# Shaping a nanobody against a VapC toxin

A glutamate sits near the end of a target helix, where a patch of leucines and methionine gives way to a more polar rim. It belongs to a type II toxin-antitoxin system VapC family toxin from Methanomicrobiales, and the binder is a nanobody. Every structure and every effect on binding described here is computed from a model of the interface, not measured.

Target sequence: MVVLDTSFLIDLIKKDKRAMVKLLALEEDNEMICTTIVNVLELFKGAYRSSQTDKNKRLVEEIISSLILLQIEPGVLDTFGKLSSELLTYGNRIGDFDELIAAICISNNQSIVTRDSHFTRLPGLDVQSY

Starting nanobody: QVQLQESGGGLVQAGGSLRLSCAASGSTFSIRGMGWYRQAPGKEREFVATIILNSLILYADSVKGRFTISRDNAKNTVYLQMNSLKPEDTAVYYCAVKLKYRRGSPVRERYWGQGTQVTVSS

Predicted complex (target, then binder):
């Protein structure tokens, strides 16, 4: 199972060739493809900031209807707290949303597909670039 | 279970056109993606065109601009319109589908049709 990050989902909406080729490769490997509720929140925030809110919301809903949507389960609580505290201690914070996304991935033992190099610095998280 | 039936293959002269159809039956409400692959003699099966996540369309570079994939959701049928056909397009064309996941479900399989022969003469 693999988690699609916000940057990857945006690139799919834009029909970016690298993102589309990566998605095909994941489908060919028979990976279960998911995203998190936090990623969806980021996409909705972006849609409401755009000049075409209703269009962009429909695009997001269409894409995520075919994905498994990971929630914030109780198992995320300690993982998020430990990760966020450790990153703060070493001056390596990547932001609350990205740290929460990472905690969800770590708690589910899943890799993440992203353009954001921030995630490569996190212990216990496998990162796939594209 | 999903059953796939391809049709529309045949012999055509270079520069000609064919339209392939793939009708899906069985548990079709669970389909999340449909596509076309092809296999020439002595070669590996290769990607041609697909509709991924029910809405995203991708083409192999070798067919882009000449082939068009479309879907009729009411009939659970995917089509491949092939224009400006070349001898290099000669292959068995396979329809493939992916099913929706459910948490706790072991389903990861892609379902394949039996294939339809396309032959493009020079």
């Amino acid at each position: 199972m693999v988690v699609l990050d916000t940057s990857f989902l945006i690139d799919l909406i834009k029909k970016d060739k690298r993102a589309m080729v990566k998605l095909l490769a994941l489908e060919e490997d028979n990976e279960m493809i998911c995203t998190t509720i936090v990623n969806v929140l980021e996409l909705f925030k972006g849609a409401y900031r755009s000049s075409q809110t209703d269009k962009n919301k429909r695009l997001v809903e269409e894409i995520i209807s075919s994905l498994i949507l990971l929630q914030i389960e109780p198992g995320v609580l300690d993982t998020f707290g430990k990760l966020s505290s450790e990153l703060l201690t070493y001056g390596n914070r990547i932001g609350d949303f990205d740290e929460l996304i990472a905690a969800i991935c770590i708690s589910n033992n899943q890799s993440i597909v992203t353009r954001d190099s921030h995630f490569t610095r996190l212990p216990g998280l496998d990162v796939q670039s594209y | 279970q999903v059953q796939l039936q391809e049709s529309g293959g045949g012999l055509v002269q270079a520069g000609g056109s064919l339209r392939l159809s793939c009708a899906a039956s069985g548990s079709t409400f669970s389909i999340r993606g449909m596509g076309w692959y092809r296999q020439a003699p002595g070669k590996e099966r290769e990607f041609v065109a697909t509709i991924i996540l029910n809405s995203l369309i991708l083409y192999a570079d070798s067919v882009k601009g000449r082939f068009t994939i479309s879907r009729d959701n009411a009939k659970n049928t995917v089509y491949l319109q092939m224009n400006s056909l070349k001898p290099e397009d000669t292959a068995v064309y396979y329809c493939a589908v992916k099913l929706k996941y459910r948490r706790g479900s072991p389903v990861r399989e892609r379902y394949w049709g039996q294939g339809t022969q396309v032959t493009v003469s020079s």

Numbering is sequential along each chain and follows no antibody scheme. That glutamate, target E27, begins in salt bridges with binder R32 and K98. The nanobody's CDR2 covers target M20, L23 and L24, while CDR3 reaches the loop around target M32. Each round alters the parent sequence, meaning the best design so far.

## Round 1: G33N

Binder G33, in CDR1, has no lasting contact with the target. What happens when it becomes asparagine?

Prediction: The change is predicted to be beneficial and is kept. N33 hydrogen-bonds to target E27, probably helping by offering the carboxylate a side-chain donor that glycine lacks. Binder Y101 also trades contacts with target E31 and I33 for packing against L67.

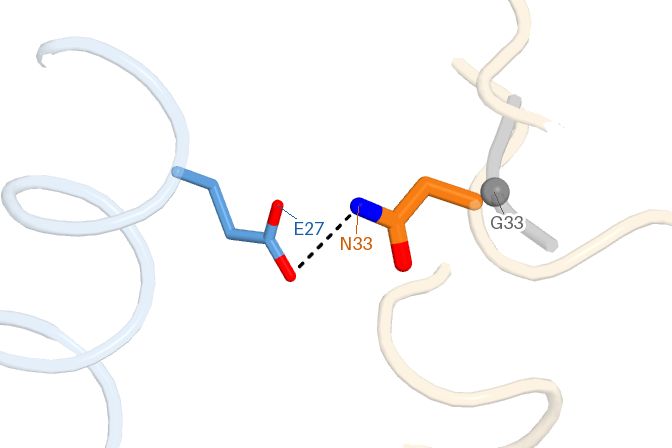
G33N beside target E27, with the old residue in gray, the new in orange and the target in blue. These views use one predicted model apiece and draw its polar contacts as dashes; only those that persist from model to model count as bonds in the text.

## Round 2: R108N

In CDR3, binder R108 only grazes target N30 and M32. How does asparagine compare?

Prediction: Predicted affinity is higher, and N108 joins the parent sequence. It hydrogen-bonds to the backbone of target N30 and E31 and rests against M32, while binder P106 meets target I68. A compact side chain may fit this loop better than a long, positive one.

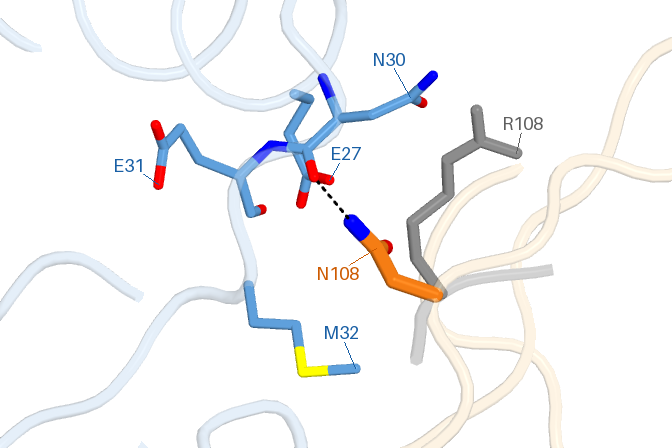
R108N with target E27, N30, E31 and M32.

## Round 3: I52L

Binder I52, in CDR2, lies against target L23 and L24. What does its isomer leucine do?

Prediction: The calculation favors leucine, which is carried forward. It touches the same target leucines, so its partners alone do not explain the gain. Branching farther from the backbone may improve the fit. Elsewhere, binder L56 gains contact with target M20, and binder N108 engages target N30 more fully.

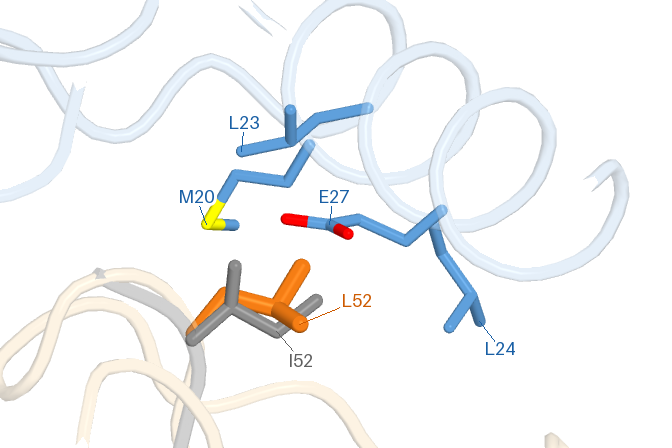
I52L with target M20, L23, L24 and E27.

## Round 4: Y101V

Binder Y101, in CDR3, spans target M32, S66, L67 and I68 and hydrogen-bonds to the I33 backbone. What follows from valine here?

Prediction: Predicted binding is reduced, so tyrosine stays. V101 touches only target M32 and I68. Valine presumably lacks the reach to cover this surface, and it has no hydroxyl for the backbone bond.

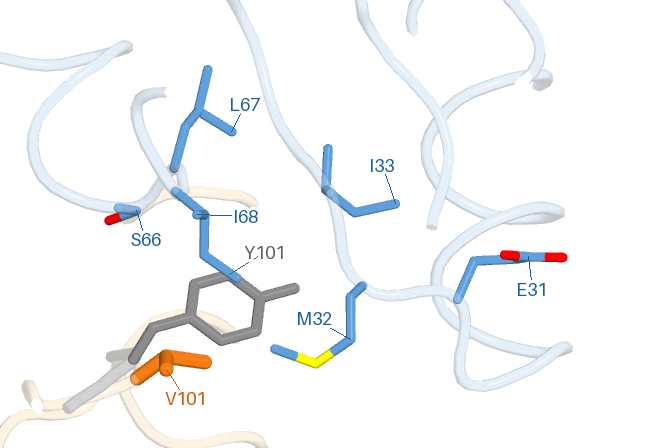
Y101V with target M32, I33, S66, L67 and I68.

## Round 5: L53V

Binder L53, in CDR2, nestles among target L23, I63, S66 and L67. How does valine fare?

Prediction: It is strongly disfavored by the calculation and is dropped. V53 contacts target E62 instead, and binder L52 loses target L23 and L24. The shorter, beta-branched residue probably cannot fill this largely hydrophobic site and unsettles its neighbor.

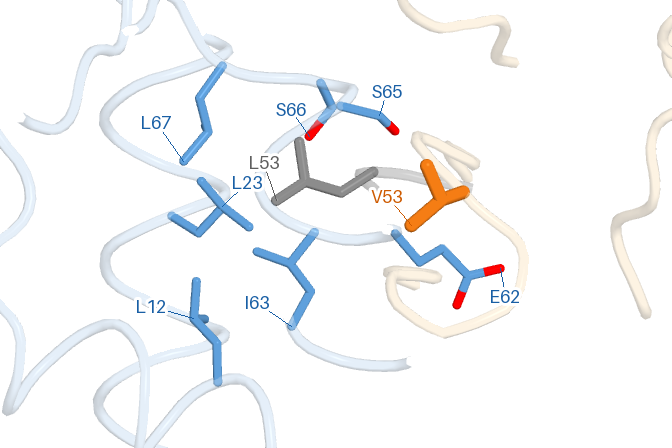
L53V with target L23, E62, I63, S66 and L67.

## Round 6: L53F

What if the same binder leucine, still against target L23, I63, S66 and L67, becomes phenylalanine?

Prediction: The change is predicted to be neutral, and the parent sequence keeps leucine. F53 retains target L23, S66 and L67, though not I63. The site seems to accept either an aliphatic or an aromatic group, provided it reaches far enough.

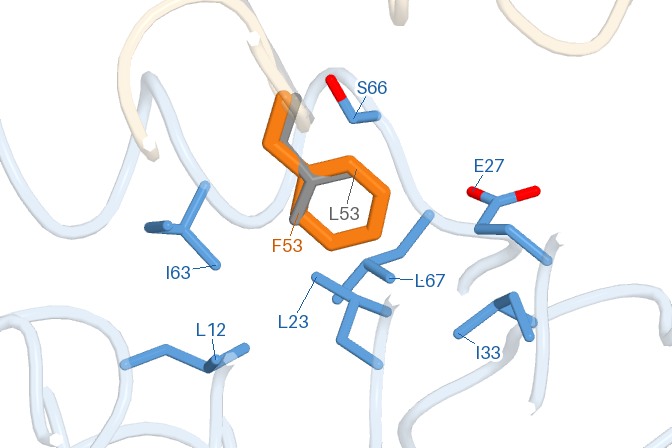
L53F with target L23, I63, S66 and L67.

## Round 7: L52V

Binder L52 covers target L23 and L24. What is the effect of valine, one carbon smaller?

Prediction: Predicted affinity is much lower, and leucine remains. V52 holds target L23 but not L24, and binder L56 loses target M20. Valine appears too short to bridge the adjacent leucines of the helix.

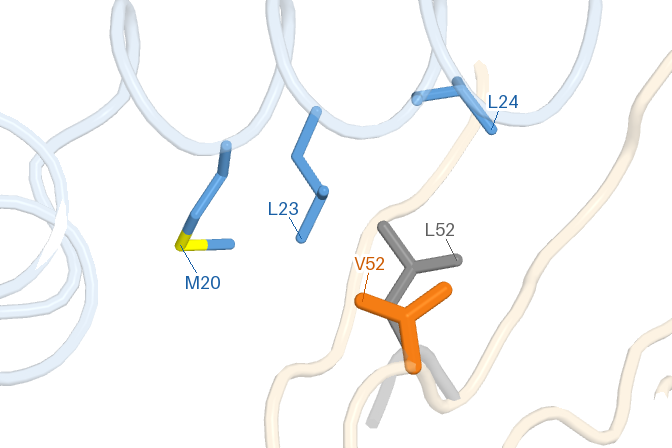
L52V with target M20, L23 and L24.

## Round 8: L52A

Alanine puts a methyl group where binder L52 meets target L23 and L24. How does the interface respond?

Prediction: The change is predicted to be highly deleterious and is not kept. A52 touches only target L24, and the nanobody shifts, with its framework F47 moving from target L24 to E28. This suggests that bulk at position 52 helps set how the binder sits.

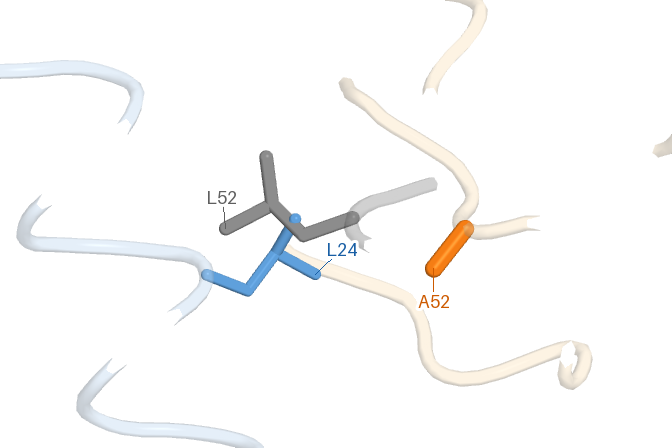
L52A beside target L24, with the old binder overlaid on the new pose.

## Round 9: L52Y

Tyrosine brings a ring and a hydroxyl to the spot where binder L52 contacts target L23 and L24. What results?

Prediction: Tyrosine is predicted to weaken binding sharply, so L52 stays. Y52 lies against target L23, E27 and S66 and hydrogen-bonds to E27, but binder L53 loses target L23, S66 and L67. The ring probably crowds out its neighbor, at a cost the new bond cannot repay.

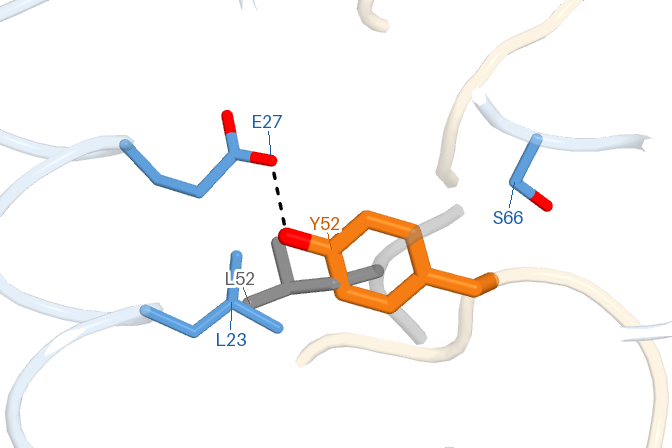
L52Y with target L23, E27 and S66, the old binder overlaid on the new pose.

## Round 10: V107E

Binder V107, in CDR3, just brushes target M32. What does glutamate do here?

Prediction: Predicted binding is essentially unchanged, and valine is retained. E107 also only skims target M32, so the position probably lies too far toward the edge for its charge to matter.

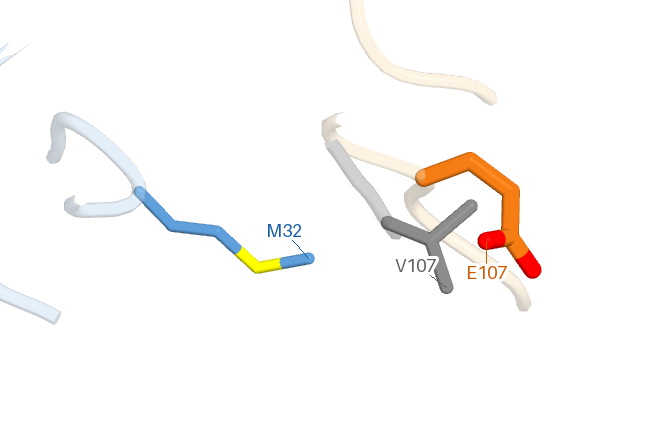
V107E beside target M32.

## Round 11: K100T

Binder K100, in CDR3, hydrogen-bonds to target S65. How does the shorter, uncharged threonine compare?

Prediction: The calculation disfavors it, and lysine stays. T100 contacts target S66 and bonds to its backbone, while binder Y101 loses target M32, S66 and the I33 backbone bond. The new contact may draw the loop away from the position that suits the tyrosine.

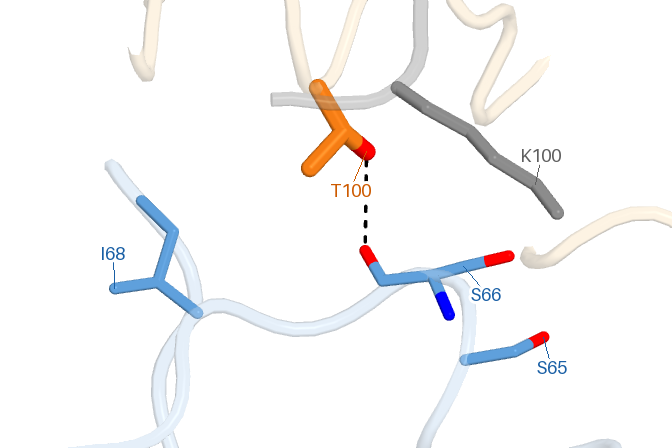
K100T with target S65, S66 and I68.

## Round 12: L58K

Binder L58, in CDR2, rests on target M20, V21 and L24. What happens with lysine?

Prediction: Predicted binding is greatly reduced, and the change is discarded. K58 still reaches target M20 and L24 but loses V21. The likely further cost is a charged amine held beside a nonpolar patch with no acidic partner.

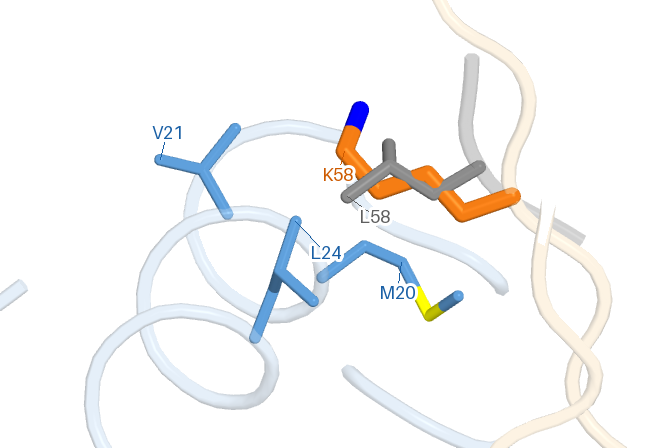
L58K with target M20, V21 and L24.

## Round 13: Y101R

Binder Y101 covers target M32, S66, L67 and I68 and bonds to the I33 backbone. How does arginine, also large and a hydrogen-bond donor, perform?

Prediction: Arginine is predicted to be deleterious, so tyrosine remains. R101 keeps only target M32, and binder L53 and L56 lose some packing. Taken with the valine result, this suggests that the surface suits a broad ring, and that length alone is not enough.

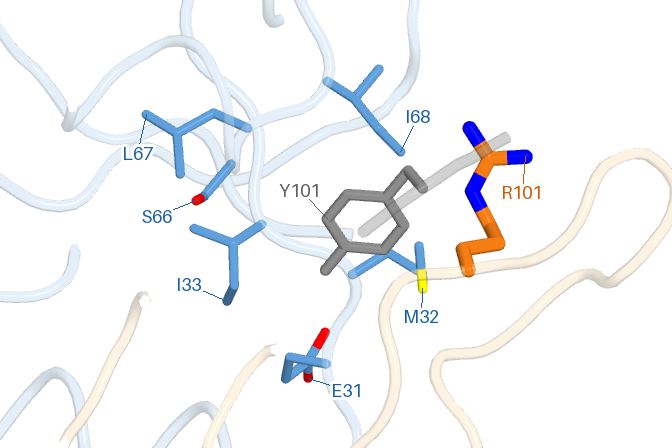
Y101R with target M32, I33, S66, L67 and I68.

## Round 14: R32K

Binder R32, in CDR1, forms a salt bridge with target E27 and leans on S66. What does lysine, with the same charge, do?

Prediction: Predicted affinity is lower, and arginine is kept. K32 preserves the salt bridge but not the contact with target S66, while binder K100 and Y101 lose their hydrogen bonds. Arginine's flat guanidinium group may supply packing that also steadies CDR3.

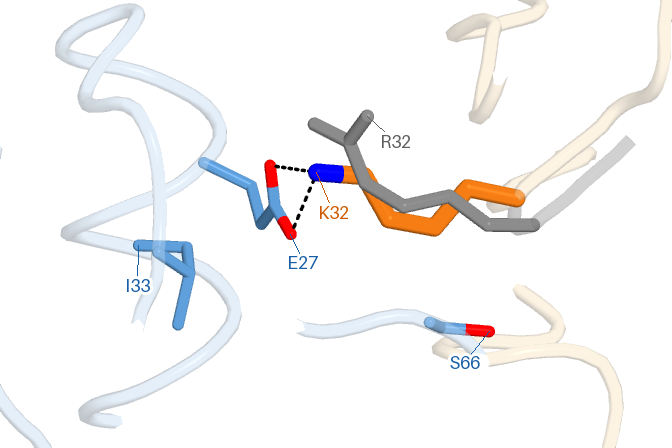
R32K with target E27, I33 and S66.

## Round 15: N108D

Binder N108 touches target N30 and hydrogen-bonds to its side chain and to the N30 and E31 backbone. What follows when it becomes aspartate?

Prediction: The swap is predicted to be neutral, and the parent sequence stands. D108 loses those bonds, rests on target M32 and sits near the like-charged E27. The contacts do not explain this tolerance, which hints that the gain in round 2 owes more to replacing arginine with a small residue than to particular bonds.

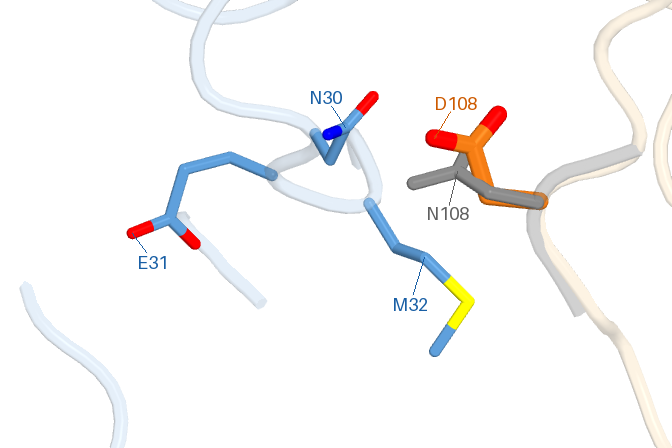
N108D with target N30, E31 and M32.

## What this target wants from a binder

The best design is G33N + R108N + I52L. Its predicted binding is much improved over the start, and its interface is modelled with confidence.

Final sequence: QVQLQESGGGLVQAGGSLRLSCAASGSTFSIRNMGWYRQAPGKEREFVATILLNSLILYADSVKGRFTISRDNAKNTVYLQMNSLKPEDTAVYYCAVKLKYRRGSPVNERYWGQGTQVTVSS

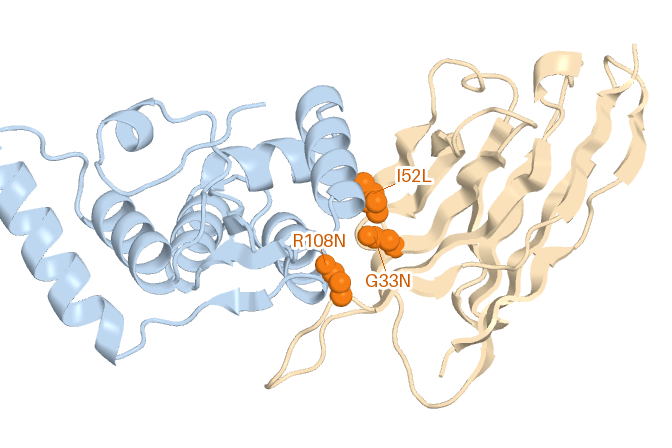
The final complex, with the target in pale blue, the binder in pale orange and the changed side chains as orange spheres.

Above all, the predictions favor a closely fitted hydrophobic CDR2 over target M20, V21, L23, L24 and L67. Leucine is the best residue tried at binder position 52, position 53 takes leucine or phenylalanine, and position 58 strongly prefers leucine to lysine.

Around that core, they favor positive charges and donors for target E27, supplied by binder R32, N33 and the untested K98. In CDR3, they prefer lysine at 100, tyrosine at 101 to span target M32 and I68, and a compact polar residue at 108. Binder position 107 tolerates an acid.

The changes to avoid, by these calculations, are shrinking binder residue 52 or 53, putting tyrosine at 52, placing a positive charge at 58 and removing the ring at 101. Keeping a charge, as in R32K, or forming a new hydrogen bond, as in L52Y and K100T, is not predicted to be enough when the surrounding packing is lost.